# Shaping a nanobody around the N-terminus and helix end of a UPF0235 protein

A methionine stands at the very start of the UPF0235 protein GOHSU_12_00540 from Actinomycetes, offering a long, flexible, hydrophobic side chain at the tip of a loop. This protein was the target, and the binder was a 124-residue nanobody, numbered here sequentially along its chain. All structures and binding outcomes were estimated by computation, and none was measured.

Target sequence: MAAAPQQIAVTVKPNSKKGPLVQTGPDGALTVYVREPATEGKANKAVGVLLAEHFGVPKSAVVLVGGATSRLKRFRIR

Starting nanobody: QVQLVESGGGLVQAGGSLTLSCVASGRTSSIITVGWFRQAPGKEREFVAAINLYIGTTNYADSVKGRFTISRDDAKNTVYLQMNSLKPEETAVYYCAARVGGRGIYREEYYDYWGQGTQVTVSS

Computed backbone of the complex, before any changes:
């Protein structure tokens, strides 16, 4: 099983009453629902917290590597 | 759809050593944590050890710390449990389990996929 960091594809649903919620989709892609708005990086912060919990890692291990202004984001788990 | 197959169980004398293997197949990229649990006759399944596959953090039950080591071989999709200085009370069926998300590592309810188990018998 690979121990190396991987990029994880994440679709973000901000302003969602479903949040906070992480759903695993086909091929390991994730959909993450947060209540926070997309503005001022608020959704990005909330997504990072949920991913840290999901992966069982410190928040600092969750690194956004692409899609900062997009609903489709990529993260590395270091 | 993750399949886990344990192997390496058997009969060993007290004080001896044994290495268990857990081979994963299927959607193995979804696995976040691999854990080992054991169930002695008449007892509930209890946590033994776990490894987080993303950051390599390991956790052990207090009863096995210093004697058991969990490790992995990335090329073989395999997690190992090295068991040293085995005691008769560690006779049990040992199970490999995979967690694909959620919280916690110490309770069986947190794991989504399970192997069939491998018997370890430690004779006095």
């Amino acid at each position: 099983m690979a121990a190396a960091p991987q990029q994880i594809a994440v679709t973000v649903k901000p302003n969602s009453k479903k949040g906070p919620l992480v759903q695993t989709g086909p091929d390991g892609a994730l959909t993450v629902y947060v209540r926070e708005p997309a503005t001022e990086g608020k959704a990005n912060k909330a997504v990072g917290v949920l991913l840290a919990e999901h992966f069982g890692v410190p928040k600092s291990a969750v690194v956004l590597v692409g899609g900062a202004t997009s609903r489709l984001k990529r993260f590395r788990i270091r | 759809q993750v399949q886990l197959v344990e192997s390496g169980g058997g009969l060993v004398q007290a004080g001896g050593s044994l290495t268990l293997s857990c081979v994963a197949s299927g959607r193995t990229s979804s696995i976040i944590t691999v854990g080992w649990f054991r169930q002695a006759p008449g007892k509930e399944r209890e946590f033994v050890a776990a490894i987080n596959l993303y950051i390599g953090t390991t956790n052990y039950a207090d009863s096995v710390k210093g004697r058991f080591t969990i490790s992995r071989d990335d090329a073989k999709n395999t997690v190992y449990l090295q068991m040293n200085s085995l005691k008769p009370e560690e006779t049990a069926v040992y199970y490999c389990a995979a967690r694909v998300g959620g919280r916690g590592i110490y309770r069986e309810e947190y794991y989504d996929y399970w192997g069939q188990g491998t018997q370890v018998t430690v004779s006095s």

In the starting model, binder A24, V34, L53, D74, N77 and V79 gathered around target M1. From CDR2, Y54 lay against target F55 and I77, and I55 against target V57 and R78. Binder N52 and R99 made hydrogen bonds to the target's backbone where a helix ends, from H54 to G56. Each variant was built from the best design so far and compared with it.

## The loops around target M1 and H54

When it came to G to V at position 101, in CDR3, predicted binding got far worse. The glycine had only grazed target H54, and the valine variant had no reliable bound structure. Valine restricts a backbone much more than glycine does, which may have mattered in this loop, but so faint a contact did not explain the loss.

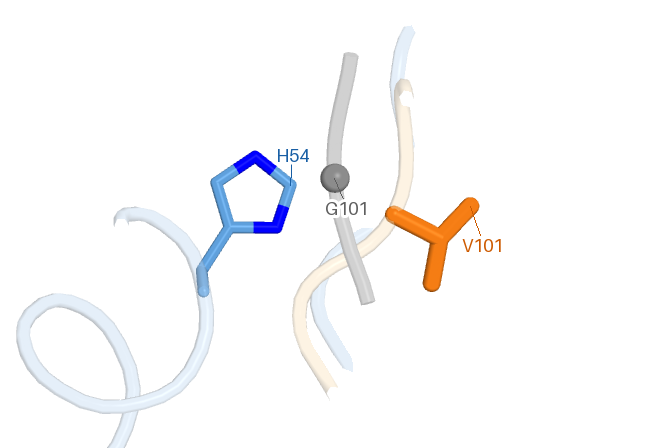
G to V at position 101 is shown beside target H54, with the old residue in gray, the new one in orange and the target in blue. Dashes in these pictures mark polar contacts in a single prediction; the discussion ignores those that don't recur across predictions.

The mutation T to L at position 28, in CDR1, left the binder about equally potent in the prediction. Threonine had made no lasting contact, whereas leucine reached target A2. An alanine offers little surface to bury, which may be why the added contact brought no clear benefit. The threonine stayed.

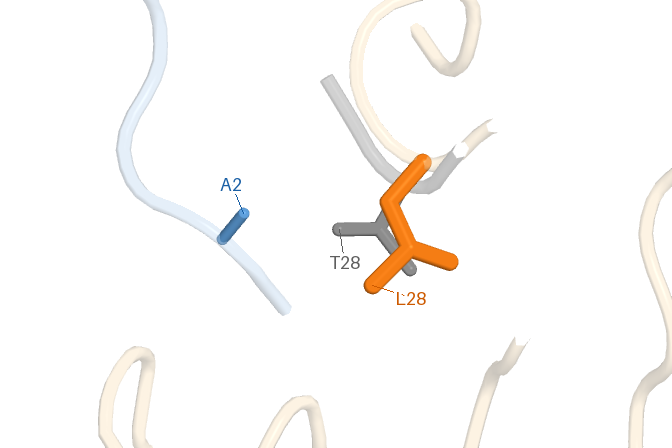
T to L at position 28 is shown with target A2.

For the variant with L to P at position 53, in CDR2, modelled binding was far weaker than that of the best design so far. Leucine had rested against target M1, and with proline no convincing complex emerged. Proline is shorter and locks its own backbone, so it probably removed part of the methionine's cover, distorted the loop, or both.

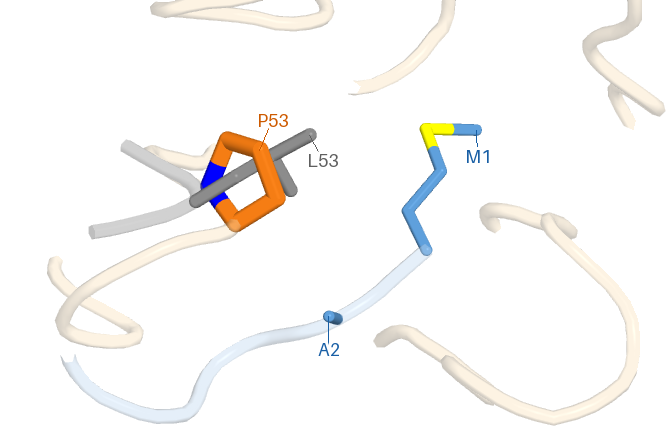
L to P at position 53 is laid onto the earlier design's pose, near target M1 and A2.

With R to S at position 99, in CDR3, predicted binding got better. Arginine had hydrogen-bonded to the backbone of target H54. Serine made no stable contact, but the neighbouring binder V100 gained a backbone hydrogen bond to that same histidine. Elsewhere, the hydrogen bonds from binder R27 to target G25, binder N52 to target G56 and binder D73 to target M1 disappeared.

The smaller side chain may have let CDR3 settle against the helix, a fit apparently worth more than the lost bonds. This variant became the best design so far.

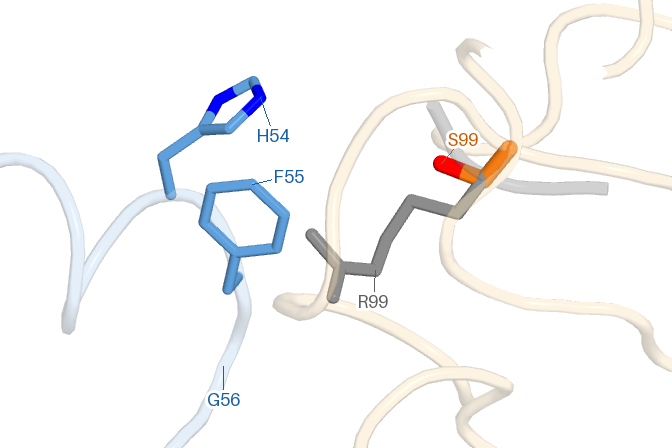
R to S at position 99 is shown with target H54, F55 and G56.

## The hydrophobic patch at target F55 and its surroundings

The mutation Y to I at position 54, in CDR2, rendered the binder far less potent by prediction. In the design carrying S99, the tyrosine spanned target A4, P5, I8, F55 and I77, linking the N-terminal segment to the helix and a strand. The isoleucine variant found no dependable placement. Hydrophobicity alone seemed insufficient, since a short, branched side chain cannot cover the same area as a flat ring.

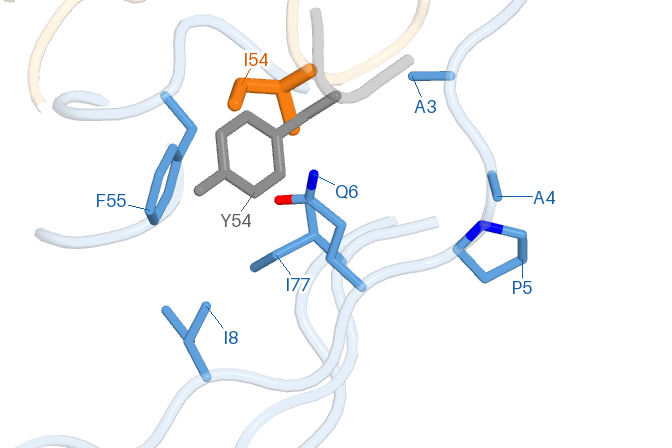
Y to I at position 54 is shown among target residues including A4, P5, I8, F55 and I77.

The next variant combined S to K at position 29, Y to I at position 54 and G to H at position 101, and its computed binding was far weaker. Binder S29 had brushed target D27 and G28, and binder G101 had brushed target H54, while the tyrosine covered the hydrophobic patch. No credible complex remained. The isoleucine had produced such a loss alone, so the lysine and histidine could not be judged.

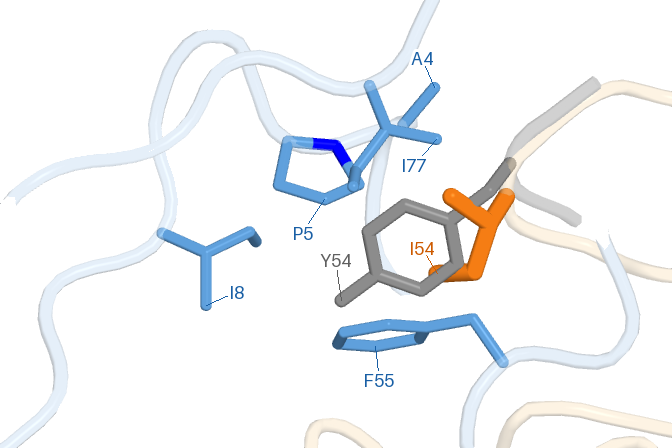
Y to I at position 54, one mutation of this variant, is shown with target A4, P5, I8, F55 and I77.

As for S to G at position 29, in CDR1, predicted binding stayed about where it was. Both residues only skimmed target D27 and G28. The serine side chain evidently contributed little in this design, and the mutation was not kept.

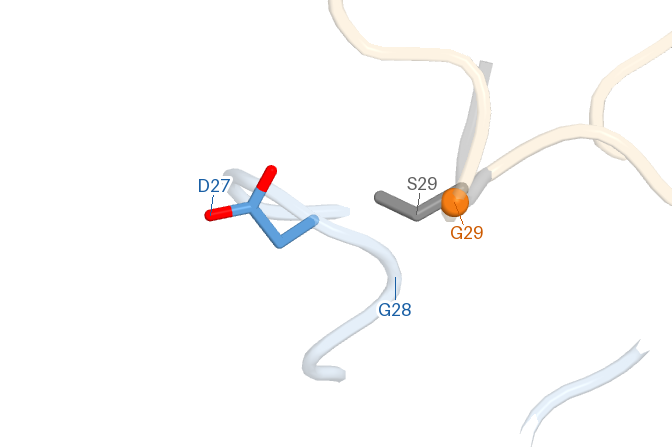
S to G at position 29 is shown with target D27 and G28.

Changing N to D at position 52, in CDR2, made the binder far less potent in the model. Asparagine had hydrogen-bonded to the backbone of target F55, and the aspartate variant lacked a trustworthy pose. The two side chains are nearly the same shape, but aspartate is negative and has no amide hydrogen to donate. If the partner was a backbone carbonyl, as is common at the end of a helix, an attraction would have become a repulsion.

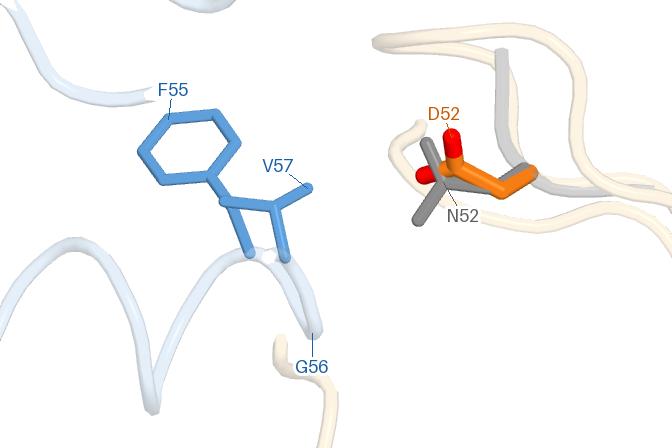
N to D at position 52 is laid onto the earlier design's pose, beside target F55, G56 and V57.

The variant with Y to K at position 54 was predicted to bind far more weakly than the best design so far. It could not be placed with confidence on the target. Lysine has length, but it probably offered a thin, flexible chain and a charge where target P5, I8, F55 and I77 had met a broad ring.

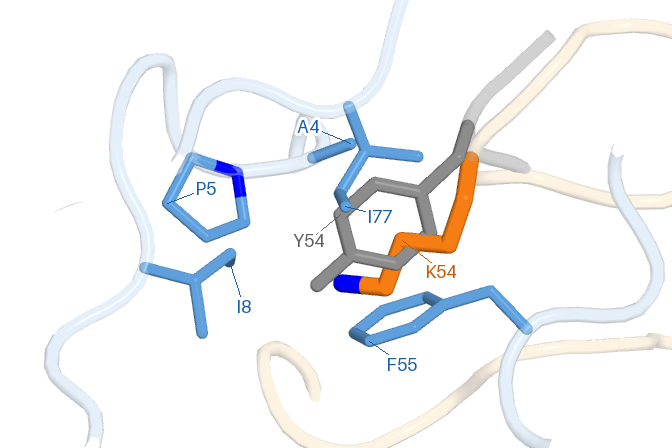
Y to K at position 54 is laid onto the earlier design's pose, with target A4, P5, I8, F55 and I77.

With Y to N at position 54, expected binding again got far worse. The tyrosine's packing gave way to no well-defined complex. Asparagine can form hydrogen bonds, as the tyrosine hydroxyl can, but it was probably too small and polar for this nonpolar surface.

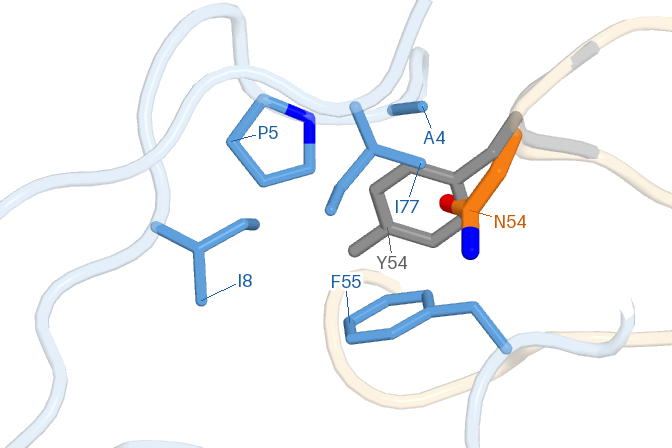
Y to N at position 54 is laid onto the earlier design's pose, facing target A4, P5, I8, F55 and I77.

## CDR3 and CDR1 beside the target helix

The mutation G to V at position 101, now made in the design carrying S99, rendered the binder more potent by prediction. Valine grazed target H54 just as glycine had, and binder R103 lost its packing against target E53, so the contacts did not account for the gain. This variant became the best design so far.

The same mutation had been strongly unfavorable in the starting design, which differed only in having R99. One possibility is that valine steadied a loop shape that was available with serine at position 99 but crowded with arginine. The value of a mutation could thus depend on its neighbours.

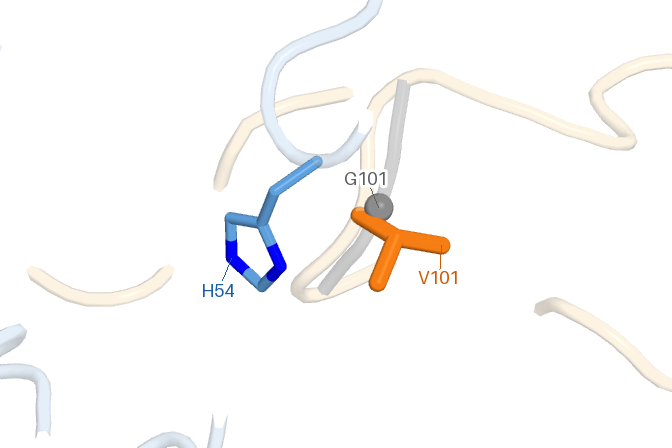
G to V at position 101, in the design carrying S99, is shown with target H54.

For the variant with S to A at position 29, I to V at position 32 and I to V at position 105, modelled binding was stronger. In CDR1, S29 had by then acquired a hydrogen bond to the backbone of target D27, whereas alanine only lightly met target P5 and D27. Binder V32 lay against target F55 as the isoleucine had. Position 105, in CDR3, made no persistent contact with either side chain.

Each mutation trimmed a side chain, perhaps easing the fit, but the contacts gave no clear reason and no single mutation could be credited. All three were carried forward.

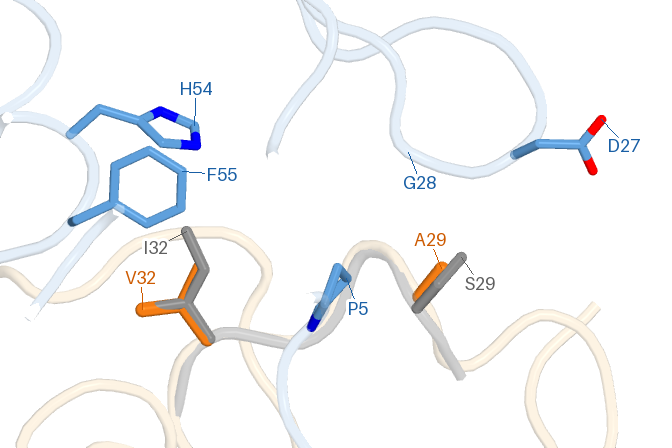
I to V at position 32 and S to A at position 29 are shown with target P5, D27, G28, H54 and F55.

## CDR2 and the rim of the site

When it came to T to R at position 57, in CDR2, predicted binding was essentially unchanged. Threonine had no regular partner, while arginine reached the backbone of target G56 with a hydrogen bond. Such a bond at the rim competes with water and restrains a flexible side chain, which may have cancelled its benefit. The threonine was retained.

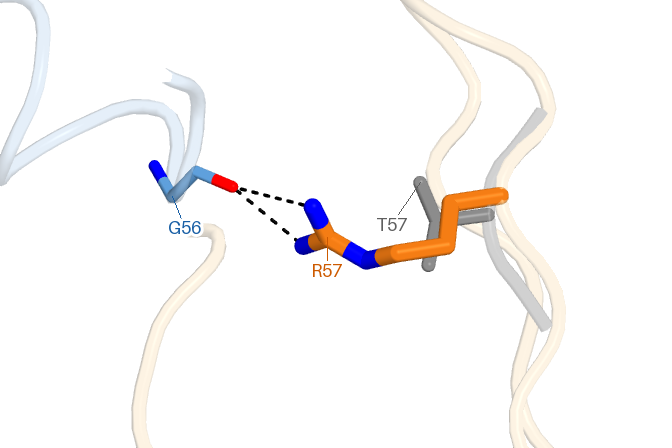
T to R at position 57 is shown with target G56.

Mutating Y to R at position 54 left the binder far less potent in the calculation. No reliable complex replaced the one in which tyrosine covered the patch around target F55. Arginine is large and has a flat end, but that end is charged. Together with the isoleucine, lysine and asparagine variants, this suggested a need for a broad, uncharged ring.

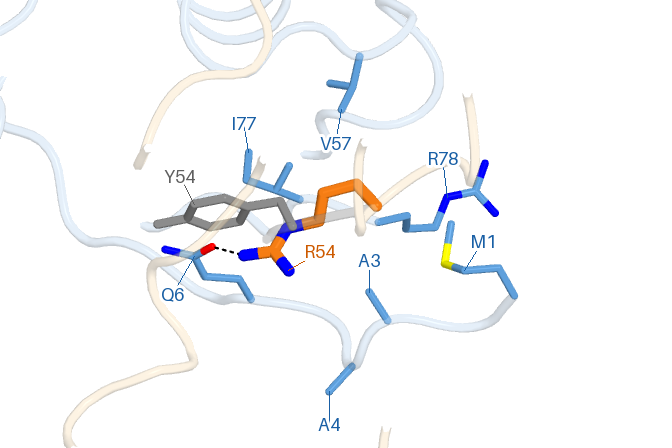
Y to R at position 54 is shown with target residues including M1, A4, V57, I77 and R78.

The variant with N to M at position 52 had far weaker computed binding than the best design so far. Methionine could not reproduce the side-chain hydrogen bond to the backbone of target F55, and the pose became uncertain. Aspartate had kept the size and methionine the neutrality, yet both lacked the amide, pointing to hydrogen-bond donation as the likely requirement.

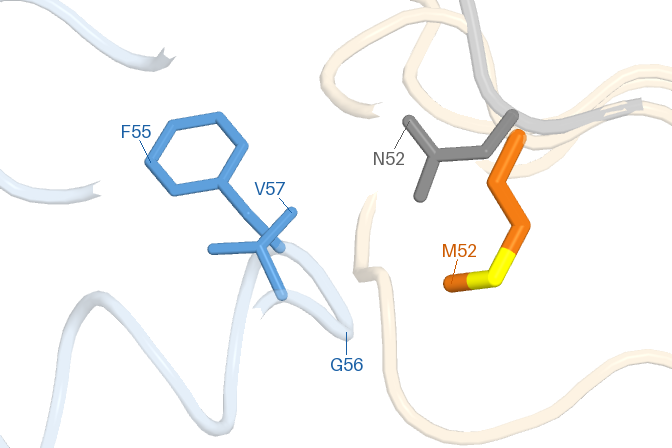
N to M at position 52 is laid onto the earlier design's pose, near target F55, G56 and V57.

With R to K at position 27, in CDR1, expected binding stayed about level. Arginine had only glanced off target P26 and D27, and lysine made no sustained contact. The mutation preserved the positive charge at what seemed a peripheral position, and it was not adopted.

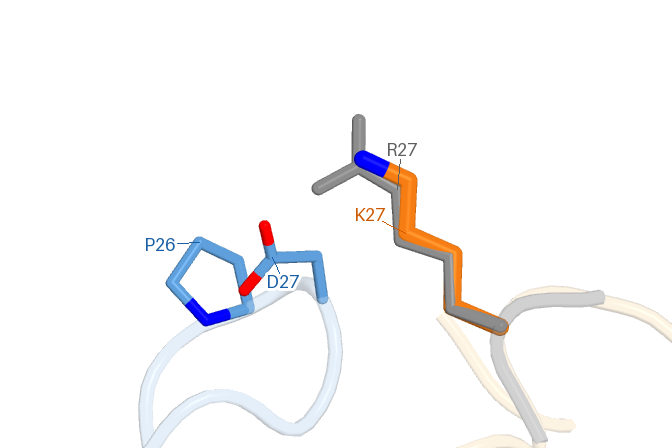
R to K at position 27 is shown with target P26 and D27.

## The backbone at target H54 and the flanking loops

The mutation G to I at position 102, in CDR3, made the binder far less potent by prediction. Glycine had formed a main-chain hydrogen bond with the backbone of target H54, and the isoleucine variant gave no convincing bound structure. Such a bond requires the two chains to approach closely. A bulky, branched side chain may have blocked that approach or disfavored the necessary bend.

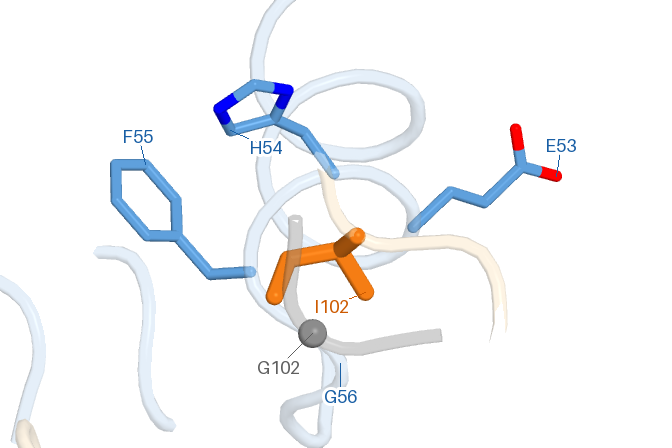
G to I at position 102 is laid onto the earlier design's pose, with target E53, H54, F55 and G56.

For the variant combining T to Y at position 28, Y to V at position 54 and G to S at position 102, modelled binding was far weaker. Binder T28 had just reached target A2, Y54 had covered the hydrophobic patch, and G102 had bonded to the backbone of target H54. The variant had no dependable pose. Losing the ring at position 54 was a plausible cause, given the earlier variants, but the individual effects could not be separated.

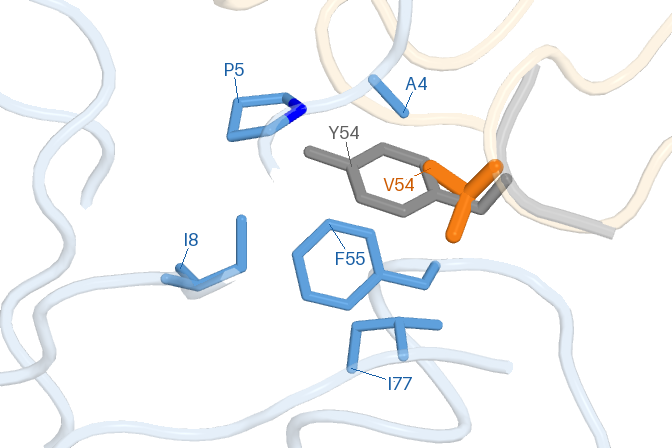
Y to V at position 54, one mutation of this variant, is laid onto the earlier design's pose with target A4, P5, I8, F55 and I77.

With I to V at position 55, S to R at position 99 and V to K at position 100, predicted binding got far worse. In CDR2, the shorter V55 still met target V57 but no longer reached target R78. Binder R99, like the serine, made no stable contact. Binder K100 kept the backbone hydrogen bond to target H54 and added packing against target T24, while binder V101 now lay against target H54.

These new contacts did not compensate. The variant restored the pairing of R99 with V101 that had fared badly before, although the shorter side chain at position 55 or the added lysine could also have contributed.

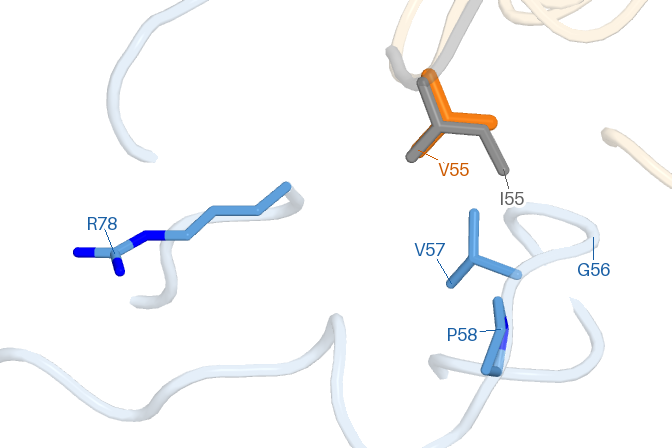
I to V at position 55, one mutation of this variant, is shown with target G56, V57, P58 and R78.

## The interface as a whole

The best design overall carried S to A at position 29, I to V at position 32, R to S at position 99, G to V at position 101 and I to V at position 105. It was predicted to bind far better than the starting nanobody, with moderate confidence in the modelled interface.

Final nanobody: QVQLVESGGGLVQAGGSLTLSCVASGRTASIVTVGWFRQAPGKEREFVAAINLYIGTTNYADSVKGRFTISRDDAKNTVYLQMNSLKPEETAVYYCAASVVGRGVYREEYYDYWGQGTQVTVSS

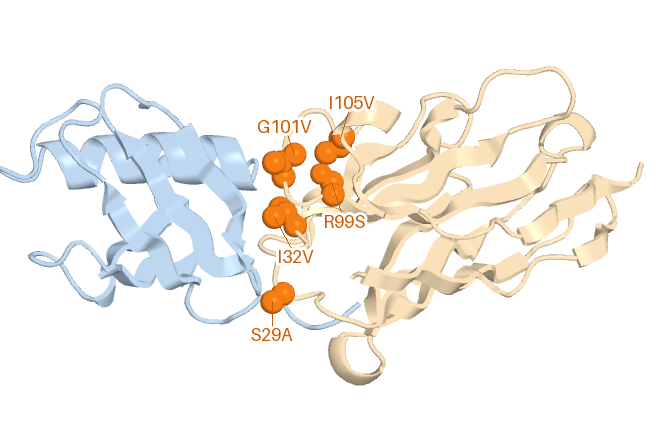
The final complex is shown with the target in pale blue, the binder in pale orange and the side chains that differ from the start as orange spheres.

The predictions favored a binder that enclosed target M1 with nonpolar side chains, here A24, V34, L53 and V79. Framework N77 and T78 held the methionine's backbone, and binder D74 lay along target A2 and A3. The patch formed by target A4, P5, I8, F55 and I77 favored tyrosine at binder position 54, although no other aromatic residue was tried. Beside it, binder V32 met target F55, and binder I55 spanned target V57 and R78.

At the end of the target helix, the predictions favored precise backbone hydrogen bonding. This meant asparagine at binder position 52 for target F55, and the main chain of binder V100 and G102 for target H54. A small serine at position 99 suited this arrangement, and valine at position 101 helped only in its company.

The models disfavored proline at binder position 53, loss of the amide at 52, non-aromatic residues at 54, bulk at 102, and R99 together with V101. Extra rim contacts from binder positions 28 and 57 brought no clear predicted gain. What this target appeared to want was a covered methionine, a ring on its hydrophobic patch and a close fit to the end of its helix.